# Nanobody variants against a bacterial DNA-binding protein

Target, a bacterial DNA-binding protein: MSEAMFTLCGQVANVYVQPGGVSKKTGEEYDPRDKVQILGHLPMPDGGKRLELITLSVEDARPFVAAQGKKIRVPVGCFASGRSVAYFIPRGAAPALVTGS

Starting nanobody, numbered sequentially along its chain: QVQLQESGGGLVQPGGSLRLSCAASGFTISDYYMSWVRQAPGEGREWVSSIYARGGTTYYADSVKGRFTIARDNVKNTLYLLMDSLKSDDTAVYYCARREYYPIERDSWGQGTQVTVSS

Folding the sequences together gives this model.
């Protein structure tokens, strides 16, 4: 088992580069970022499941590209962002393939 | 304490070359996504180039692609921007940044180094 208190489990649906630029609206610059999209299920209070797509930044896309289309588990941290919970993949974390799921 | 100090700026003629350096202290540069960002007089900041942690994948703004090279020296804990074929449009203060993707943490910035390209 991972030593992380939280892990995201889901299929690597997409890995892409969000390009950098300058916001025309605010004038603020932003960098390009590698993104991974993880498709998984959130349990609901009634015992059902909601399909959820979560998009996260990664500092090394290569292990996620190798895992594209496969179910993985990856350590995450979380924090409050306004009224929402935001997640992040810690530095050095890598996806682990989930077998038999 | 995280510190970034840029150097290597100066006055150069069009077509000339410069190498900017960014000495990092308080962290290991290869563990972080590092960027160069520039600001021309009266303009907003403009992203120039980035280098990913560990793997070293690099990205460049279209305006500098083919002319600038980002690199790091992990022994000296120093980020570089090698600038060739400089144009007057490259005149700016150049900042080194350690970019965060954790929304709680803020980016770390140097004080900048002036690059002036004039005939």
């Amino acid at each position: 088992m991972s030593e992380a208190m939280f892990t995201l489990c889901g299929q690597v649906a997409n890995v892409y580069v969000q390009p950098g630029g300058v916001s025309k609206k605010t004038g603020e610059e932003y960098d390009p970022r590698d993104k991974v999209q993880i498709l998984g299920h959130l349990p609901m209070p009634d015992g059902g499941k909601r399909l959820e797509l979560i998009t996260l930044s990664v500092e090394d896309a290569r292990p996620f590209v190798a895992a594209q289309g496969k179910k993985i588990r990856v350590p995450v941290g979380c924090f409050a962002s306004g009224r929402s919970v935001a997640y992040f993949i810690p530095r050095g974390a890598a996806p682990a393939l989930v077998t038999g799921s | 304490q995280v510190q970034l100090q840029e150097s290597g700026g100066g006055l150069v003629q069009p077509g000339g070359s410069l190498r900017l350096s960014c000495a990092a202290s308080g962290f290991t540069i290869s563990d972080y996504y590092m960027s160069w960002v520039r600001q021309a007089p009266g303009e907003g900041r403009e992203w120039v180039s980035s280098i990913y942690a560990r793997g070293g994948t690099t990205y460049y703004a279209d305006s500098v692609k083919g002319r600038f090279t980002i690199a790091r020296d992990n022994v000296k804990n120093t980020l570089y921007l090698l600038m060739d074929s400089l144009k007057s449009d490259d005149t700016a203060v150049y900042y080194c940044a350690r970019r965060e993707y954790y929304p709680i943490e803020r980016d770390s910035w140097g004080q900048g180094t002036q690059v002036t390209v004039s005939s």

All structures and binding effects described here are computed predictions, and none has been measured.

## 1. D31E and Y33W

Compared with the starting nanobody, our first reference, D31E and Y33W are predicted to impair binding. In the reference's CDR1, Asp31 makes a backbone hydrogen bond to target Arg91. Binder Tyr33 lies against target Asp31 and Arg33 and hydrogen-bonds to the backbone of target Pro32. Tryptophan is bulkier and lacks tyrosine's hydroxyl, so it may fit poorly, but this design has no reliable modelled pose to confirm that.

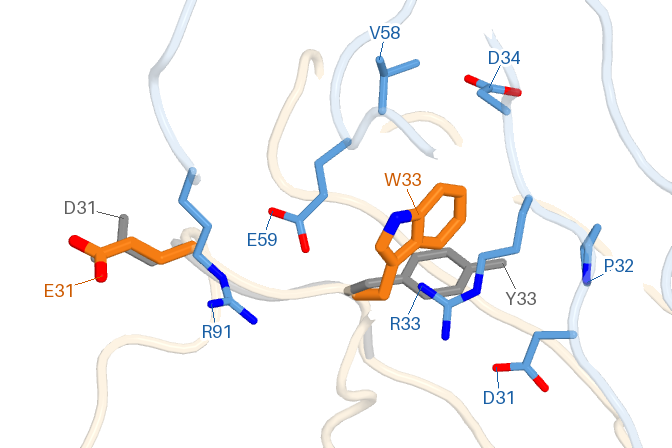
Y33W and D31E are overlaid on the reference pose near target Asp31, Pro32, Arg33 and Arg91, with old side chains gray, new ones orange and target residues blue. Only one of the repeated predictions is pictured each time, with dashes for its possible hydrogen bonds; the discussion ignores those that don't recur across predictions.

## 2. Y59T and P103L

Pairing Y59T with P103L is expected to reduce affinity. The reference's Tyr59, in CDR2, rests on target Val17 and Pro32 and hydrogen-bonds to target Asp34, while its CDR3 Pro103 meets target Phe79. Threonine is probably too short to span tyrosine's three partners, although the new contacts are uncertain.

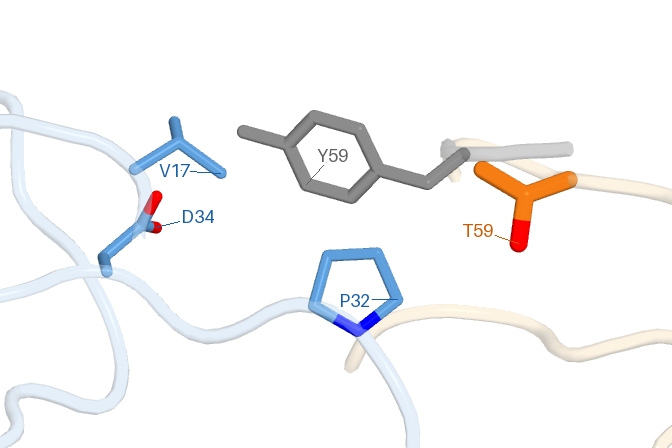
Y59T is shown with target Val17, Pro32 and Asp34.

## 3. Y32H, S50R, Y52L and Y59R

Together, Y32H, S50R, Y52L and Y59R are expected to hurt. Three binder tyrosines go at once: Tyr32 against target Arg91, Tyr52 against target Asp34 and Glu59, and Tyr59 against target Val17 and Pro32. The latter two tyrosines also hydrogen-bond to Asp34. Binder Ser50 only grazes target Asp31 and Pro32, and arginine may crowd that space. Without a dependable pose, these explanations stay tentative.

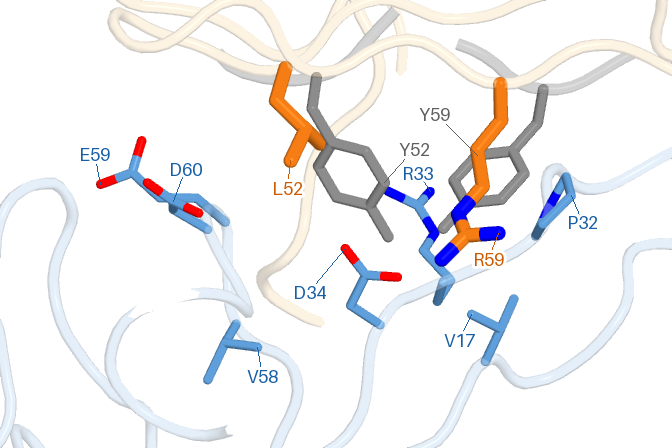
Y52L and Y59R appear beside target Val17, Pro32, Asp34 and Glu59.

## 4. Y32E, R99N, Y101P and I104L

The design carrying Y32E, R99N, Y101P and I104L is predicted to impair binding, and it cannot be placed confidently on the target. In the reference's CDR3, Arg99 forms salt bridges with target Glu29 and Asp31, which neutral asparagine cannot reproduce. Binder Tyr101 lies along target Ser57 and Glu59, and proline there could reshape the loop. The contacts of binder Tyr32 with target Arg91 and binder Ile104 with target Phe79 are also at risk.

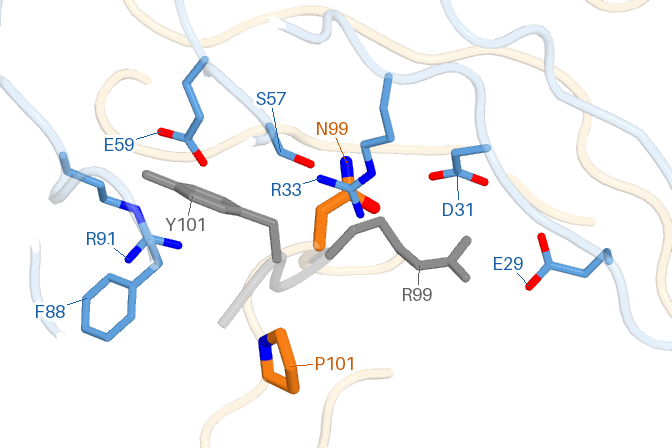
Y101P and R99N are overlaid on the reference pose near target Glu29, Asp31, Ser57 and Glu59.

## 5. S50H, A53N, Y101Q and Y102F

Reduced affinity is expected from S50H, A53N, Y101Q and Y102F. Binder Ser50 and Ala53 make only glancing contacts in the reference. Its Tyr102 sits against target Phe88, Pro90 and Arg91 and hydrogen-bonds to the Arg91 backbone. Phenylalanine keeps that ring without the hydroxyl, while glutamine at binder position 101 removes the ring beside target Ser57 and Glu59. Either loss, or crowding in CDR2, could matter, as the new arrangement is unresolved.

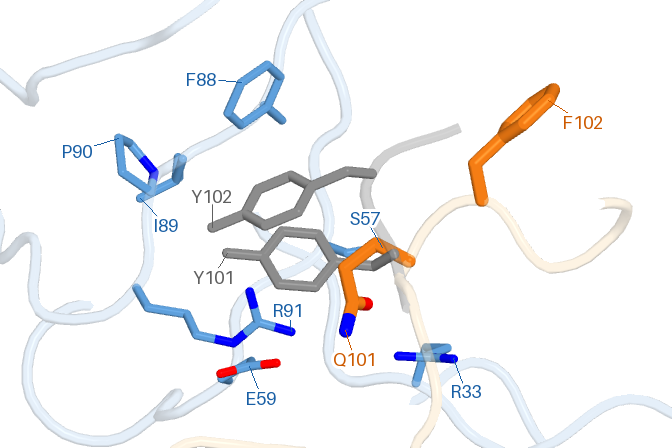
Y101Q and Y102F are superimposed on the reference pose with target Ser57, Glu59, Phe88, Pro90 and Arg91.

## 6. S35R and R99Y

S35R with R99Y is expected to hurt. Binder Ser35 and Arg99 both engage target Asp31 in the reference, through a hydrogen bond and a salt bridge respectively. This design in effect moves the arginine from CDR3 to CDR1, and it yields no trustworthy pose. A plausible reading is that the position of the positive charge matters as well as its presence.

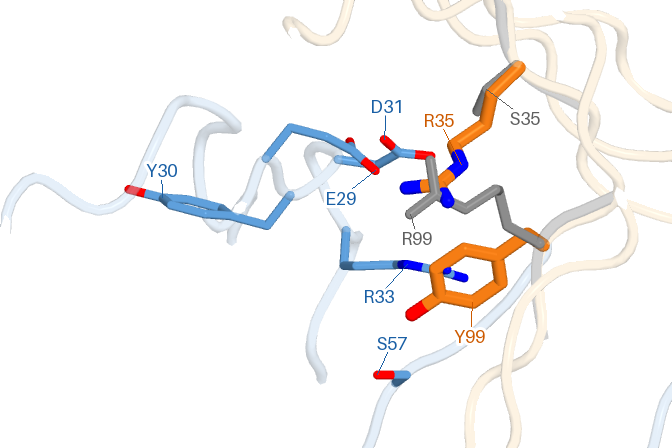
R99Y and S35R are laid onto the reference pose beside target Glu29, Asp31 and Arg33.

## 7. E100T, P103A, I104P and R106F

Combining E100T, P103A, I104P and R106F, all in CDR3, is predicted to impair binding. The reference's Glu100 forms a salt bridge with target Arg91, its Pro103 and Ile104 touch target Phe79, and its Arg106 has no lasting partner. Shifting the proline along by one residue may bend the loop away from Phe79, though the modelled placement is too uncertain to tell.

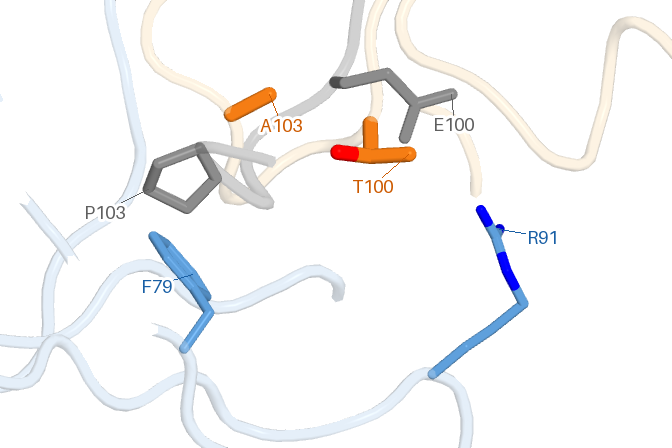
E100T and P103A are shown with target Phe79 and Arg91.

## 8. R54V and E100T

R54V and E100T are predicted to improve binding, and this design becomes the reference. In CDR2, Arg54 only brushes target Gly92, whereas Val54 settles against target Asp60. Binder Thr100 gives up glutamate's salt bridge with target Arg91 but keeps the backbone hydrogen bond to target Arg33. Compact valine may seat more readily than flexible arginine, although neither change is tested alone. E100T also occurs in design 7, a reminder that a losing combination can contain an acceptable change.

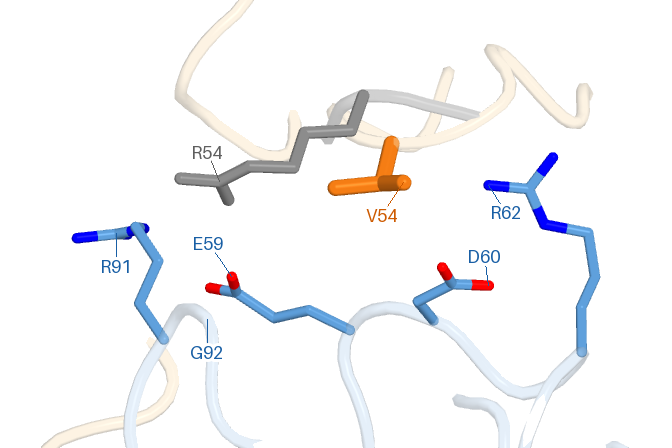
R54V appears with target Glu59, Asp60, Arg62 and Gly92.

## 9. R99S and T100F

R99S and T100F are expected to reduce affinity sharply. Serine cannot replace binder Arg99's salt bridges to target Glu29 and Asp31. A bulky phenylalanine next door might also displace the backbone that bonds to target Arg33. No reliable pose emerges, but the result agrees with designs 4 and 6 in suggesting that Arg99 is an anchor.

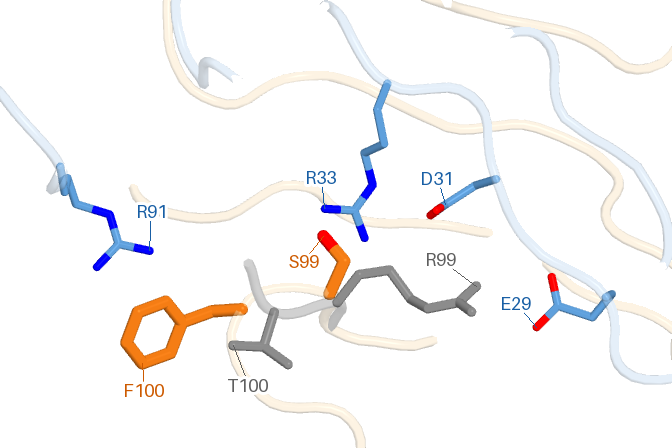
R99S and T100F are overlaid on the reference pose with target Glu29, Asp31, Arg33 and Arg91.

## 10. T100E and P103M

With T100E and P103M, predicted binding is essentially unchanged, so the reference stays. Binder Glu100 keeps the backbone hydrogen bond to target Arg33 without regaining its salt bridge, and Met103 loses proline's steady contact with target Phe79. A backbone bond needs no particular side chain, which may explain why both threonine and glutamate serve. This hints that Val54 drives the gain in design 8, though the two changes here could offset each other.

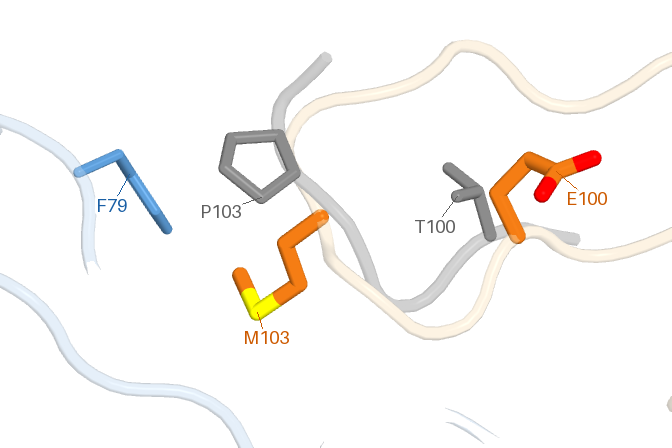
P103M and T100E are shown with target Phe79.

## 11. Y52K, Y102T, P103L and I104E

Y52K, Y102T, P103L and I104E are expected to enhance affinity, and all four pass into the new reference. Binder Tyr52 lies against target Asp34 and Glu59 and bonds to the Asp34 backbone. Lys52 instead forms a salt bridge with Asp34, a plausible match for this acidic patch.

In CDR3, Thr102 keeps contact with target Phe88 but loses Pro90 and Arg91. Binder Leu103 still meets target Phe79, and Glu104 joins it, where Ile104 has no steady contact in design 8. Elsewhere, binder Tyr59 loses its hydrogen bond to target Asp34. The salt bridge may outweigh these losses, but no single change can take the credit.

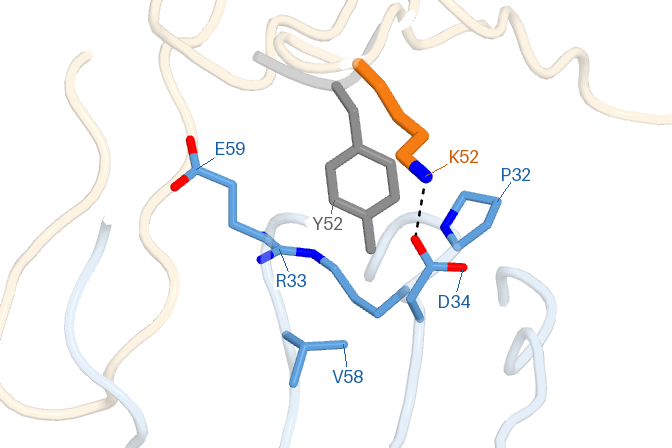
Y52K is shown among target Pro32, Arg33, Asp34, Val58 and Glu59.

## 12. Y32Q and Y101N

Y32Q and Y101N are predicted to impair binding severely. Binder Gln32 hydrogen-bonds to target Arg91 in place of tyrosine's packing. Binder Tyr101 covers target Val58 and Glu59, whereas the shorter Asn101 scarcely reaches that surface. Binder Glu105 gains a salt bridge to target Arg91, but binder Asp31 loses its backbone bond to that residue, and framework Trp47 loses contact with target Glu29. The new polar links apparently cannot make up for the lost packing.

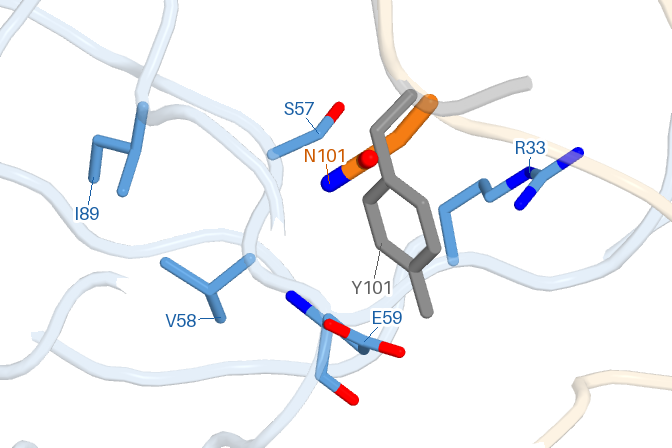
Y101N appears with target Arg33, Ser57, Val58, Glu59 and Ile89.

## 13. S35K, A53N, Y59W and Y101M

The set S35K, A53N, Y59W and Y101M is expected to hurt badly, and its placement is uncertain. Lysine may be too long where binder Ser35 hydrogen-bonds to target Asp31, despite the attractive charge. Tryptophan enlarges the ring against target Val17 and Pro32, while methionine removes the one over target Val58 and Glu59. Binder Ala53 has no steady partner, so contacts say little about its replacement.

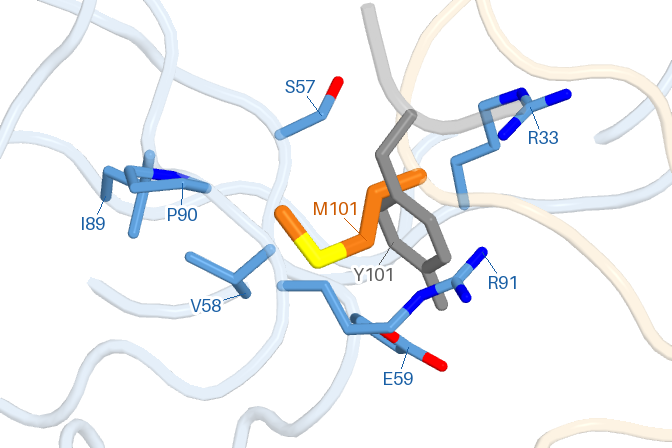
Y101M is shown with target Arg33, Ser57, Val58 and Glu59.

## 14. K52A and T100S

A large reduction in affinity is expected from K52A and T100S. Alanine cannot form binder Lys52's salt bridge with target Asp34, and it offers little of the packing that tyrosine supplies there in earlier designs. Serine could in principle retain binder Thr100's backbone bond to target Arg33. That makes K52A the likelier cause, but the changes are not separated and there is no credible pose to inspect.

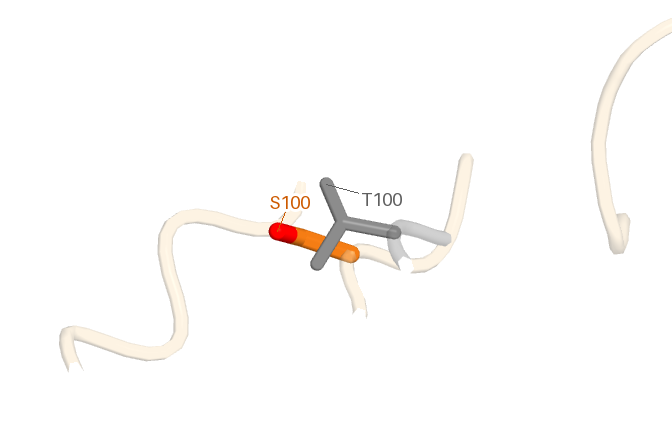
T100S is shown with no target residue close enough to be drawn.

## 15. S50Y and Y59W

S50Y and Y59W are predicted to impair binding greatly. Both enlarge CDR2 side chains beside target Pro32: the reference's Ser50 skims it and target Asp31, while Tyr59 rests on it and target Val17. The new geometry is unresolved, but two larger rings may overfill this space. A light contact does not necessarily mean there is room to grow.

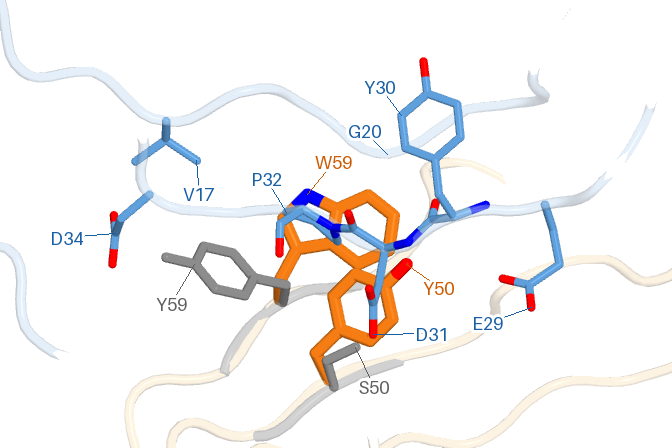
Y59W and S50Y are superimposed on the reference pose near target Val17, Asp31, Pro32 and Asp34.

## 16. Y33M and S50Y

Y33M together with S50Y is expected to hurt considerably. Methionine lacks the ring and hydroxyl of binder Tyr33, which lies against target Asp31 and Arg33 and bonds to the Pro32 backbone. Tyrosine at binder position 50 again adds bulk beside the same target stretch. Either could disturb the fit, and no convincing pose distinguishes them.

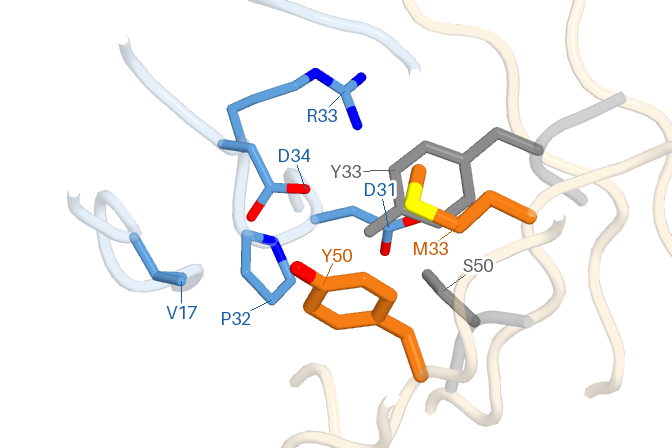
Y33M and S50Y appear beside target Asp31, Pro32 and Arg33.

## 17. L103P and E104I

L103P and E104I are predicted to improve binding, and both are kept. Binder Leu103 and Glu104 contact only target Phe79, whereas Pro103 and Ile104, the starting residues, each reach both Phe79 and Phe88. Nonpolar isoleucine probably suits these aromatic rings better than charged glutamate does, and proline may steady the loop. This design differs from design 8 only by Y52K and Y102T, so that pair is predicted to help without the other changes in design 11.

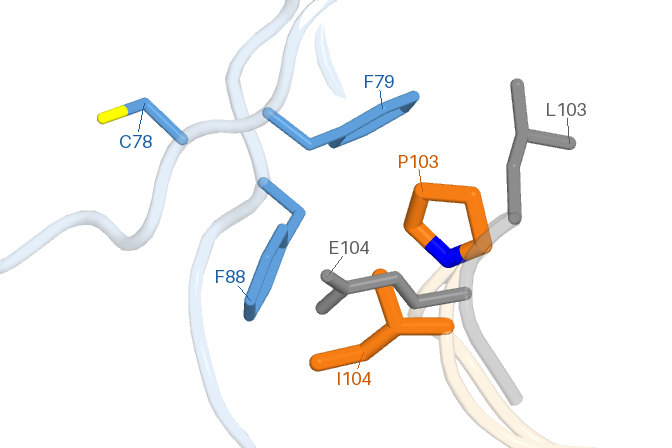
E104I and L103P are shown with target Cys78, Phe79 and Phe88.

## What the predictions favor

The best design overall is design 17: QVQLQESGGGLVQPGGSLRLSCAASGFTISDYYMSWVRQAPGEGREWVSSIKAVGGTTYYADSVKGRFTIARDNVKNTLYLLMDSLKSDDTAVYYCARRTYTPIERDSWGQGTQVTVSS

It carries Y52K, R54V, E100T and Y102T and is predicted to bind far better than the start. Its interface is modelled with moderate confidence.

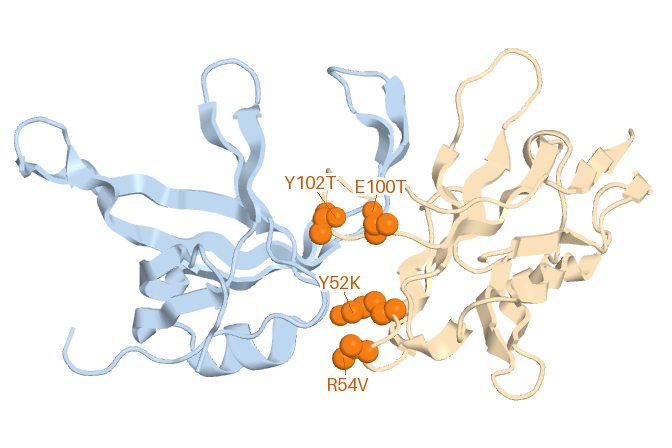
The whole final complex is shown with the target pale blue, the binder pale orange and the side chains that differ from the start as orange spheres.

Along target Glu29 to Asp34, the predictions favor well-placed positive charges: binder Arg99 for target Glu29 and Asp31, despite the like charge of nearby target Arg33, and binder Lys52 for target Asp34. Binder Tyr33, Trp47 and Tyr59 add aromatic packing along this stretch, supported by framework Val37 and a hydrogen bond from small Ser35.

Elsewhere, they favor binder Tyr101 over target Val58 and Glu59, binder Tyr32 against target Arg91, and compact Val54 beside target Asp60 and Arg62. Target Phe79 and Phe88 are best matched by nonpolar binder Pro103 and Ile104, with Thr102 alongside. Binder position 100 bonds to target Arg33 through the backbone and accepts threonine or glutamate.

The predictions disfavor designs that remove binder Arg99, enlarge Ser35 or Ser50, trim Lys52 to alanine, or replace the tyrosines at 32, 33, 59 or 101. Because every design changes several residues, these cautions are firmest where they recur, as at binder positions 50, 59, 99 and 101.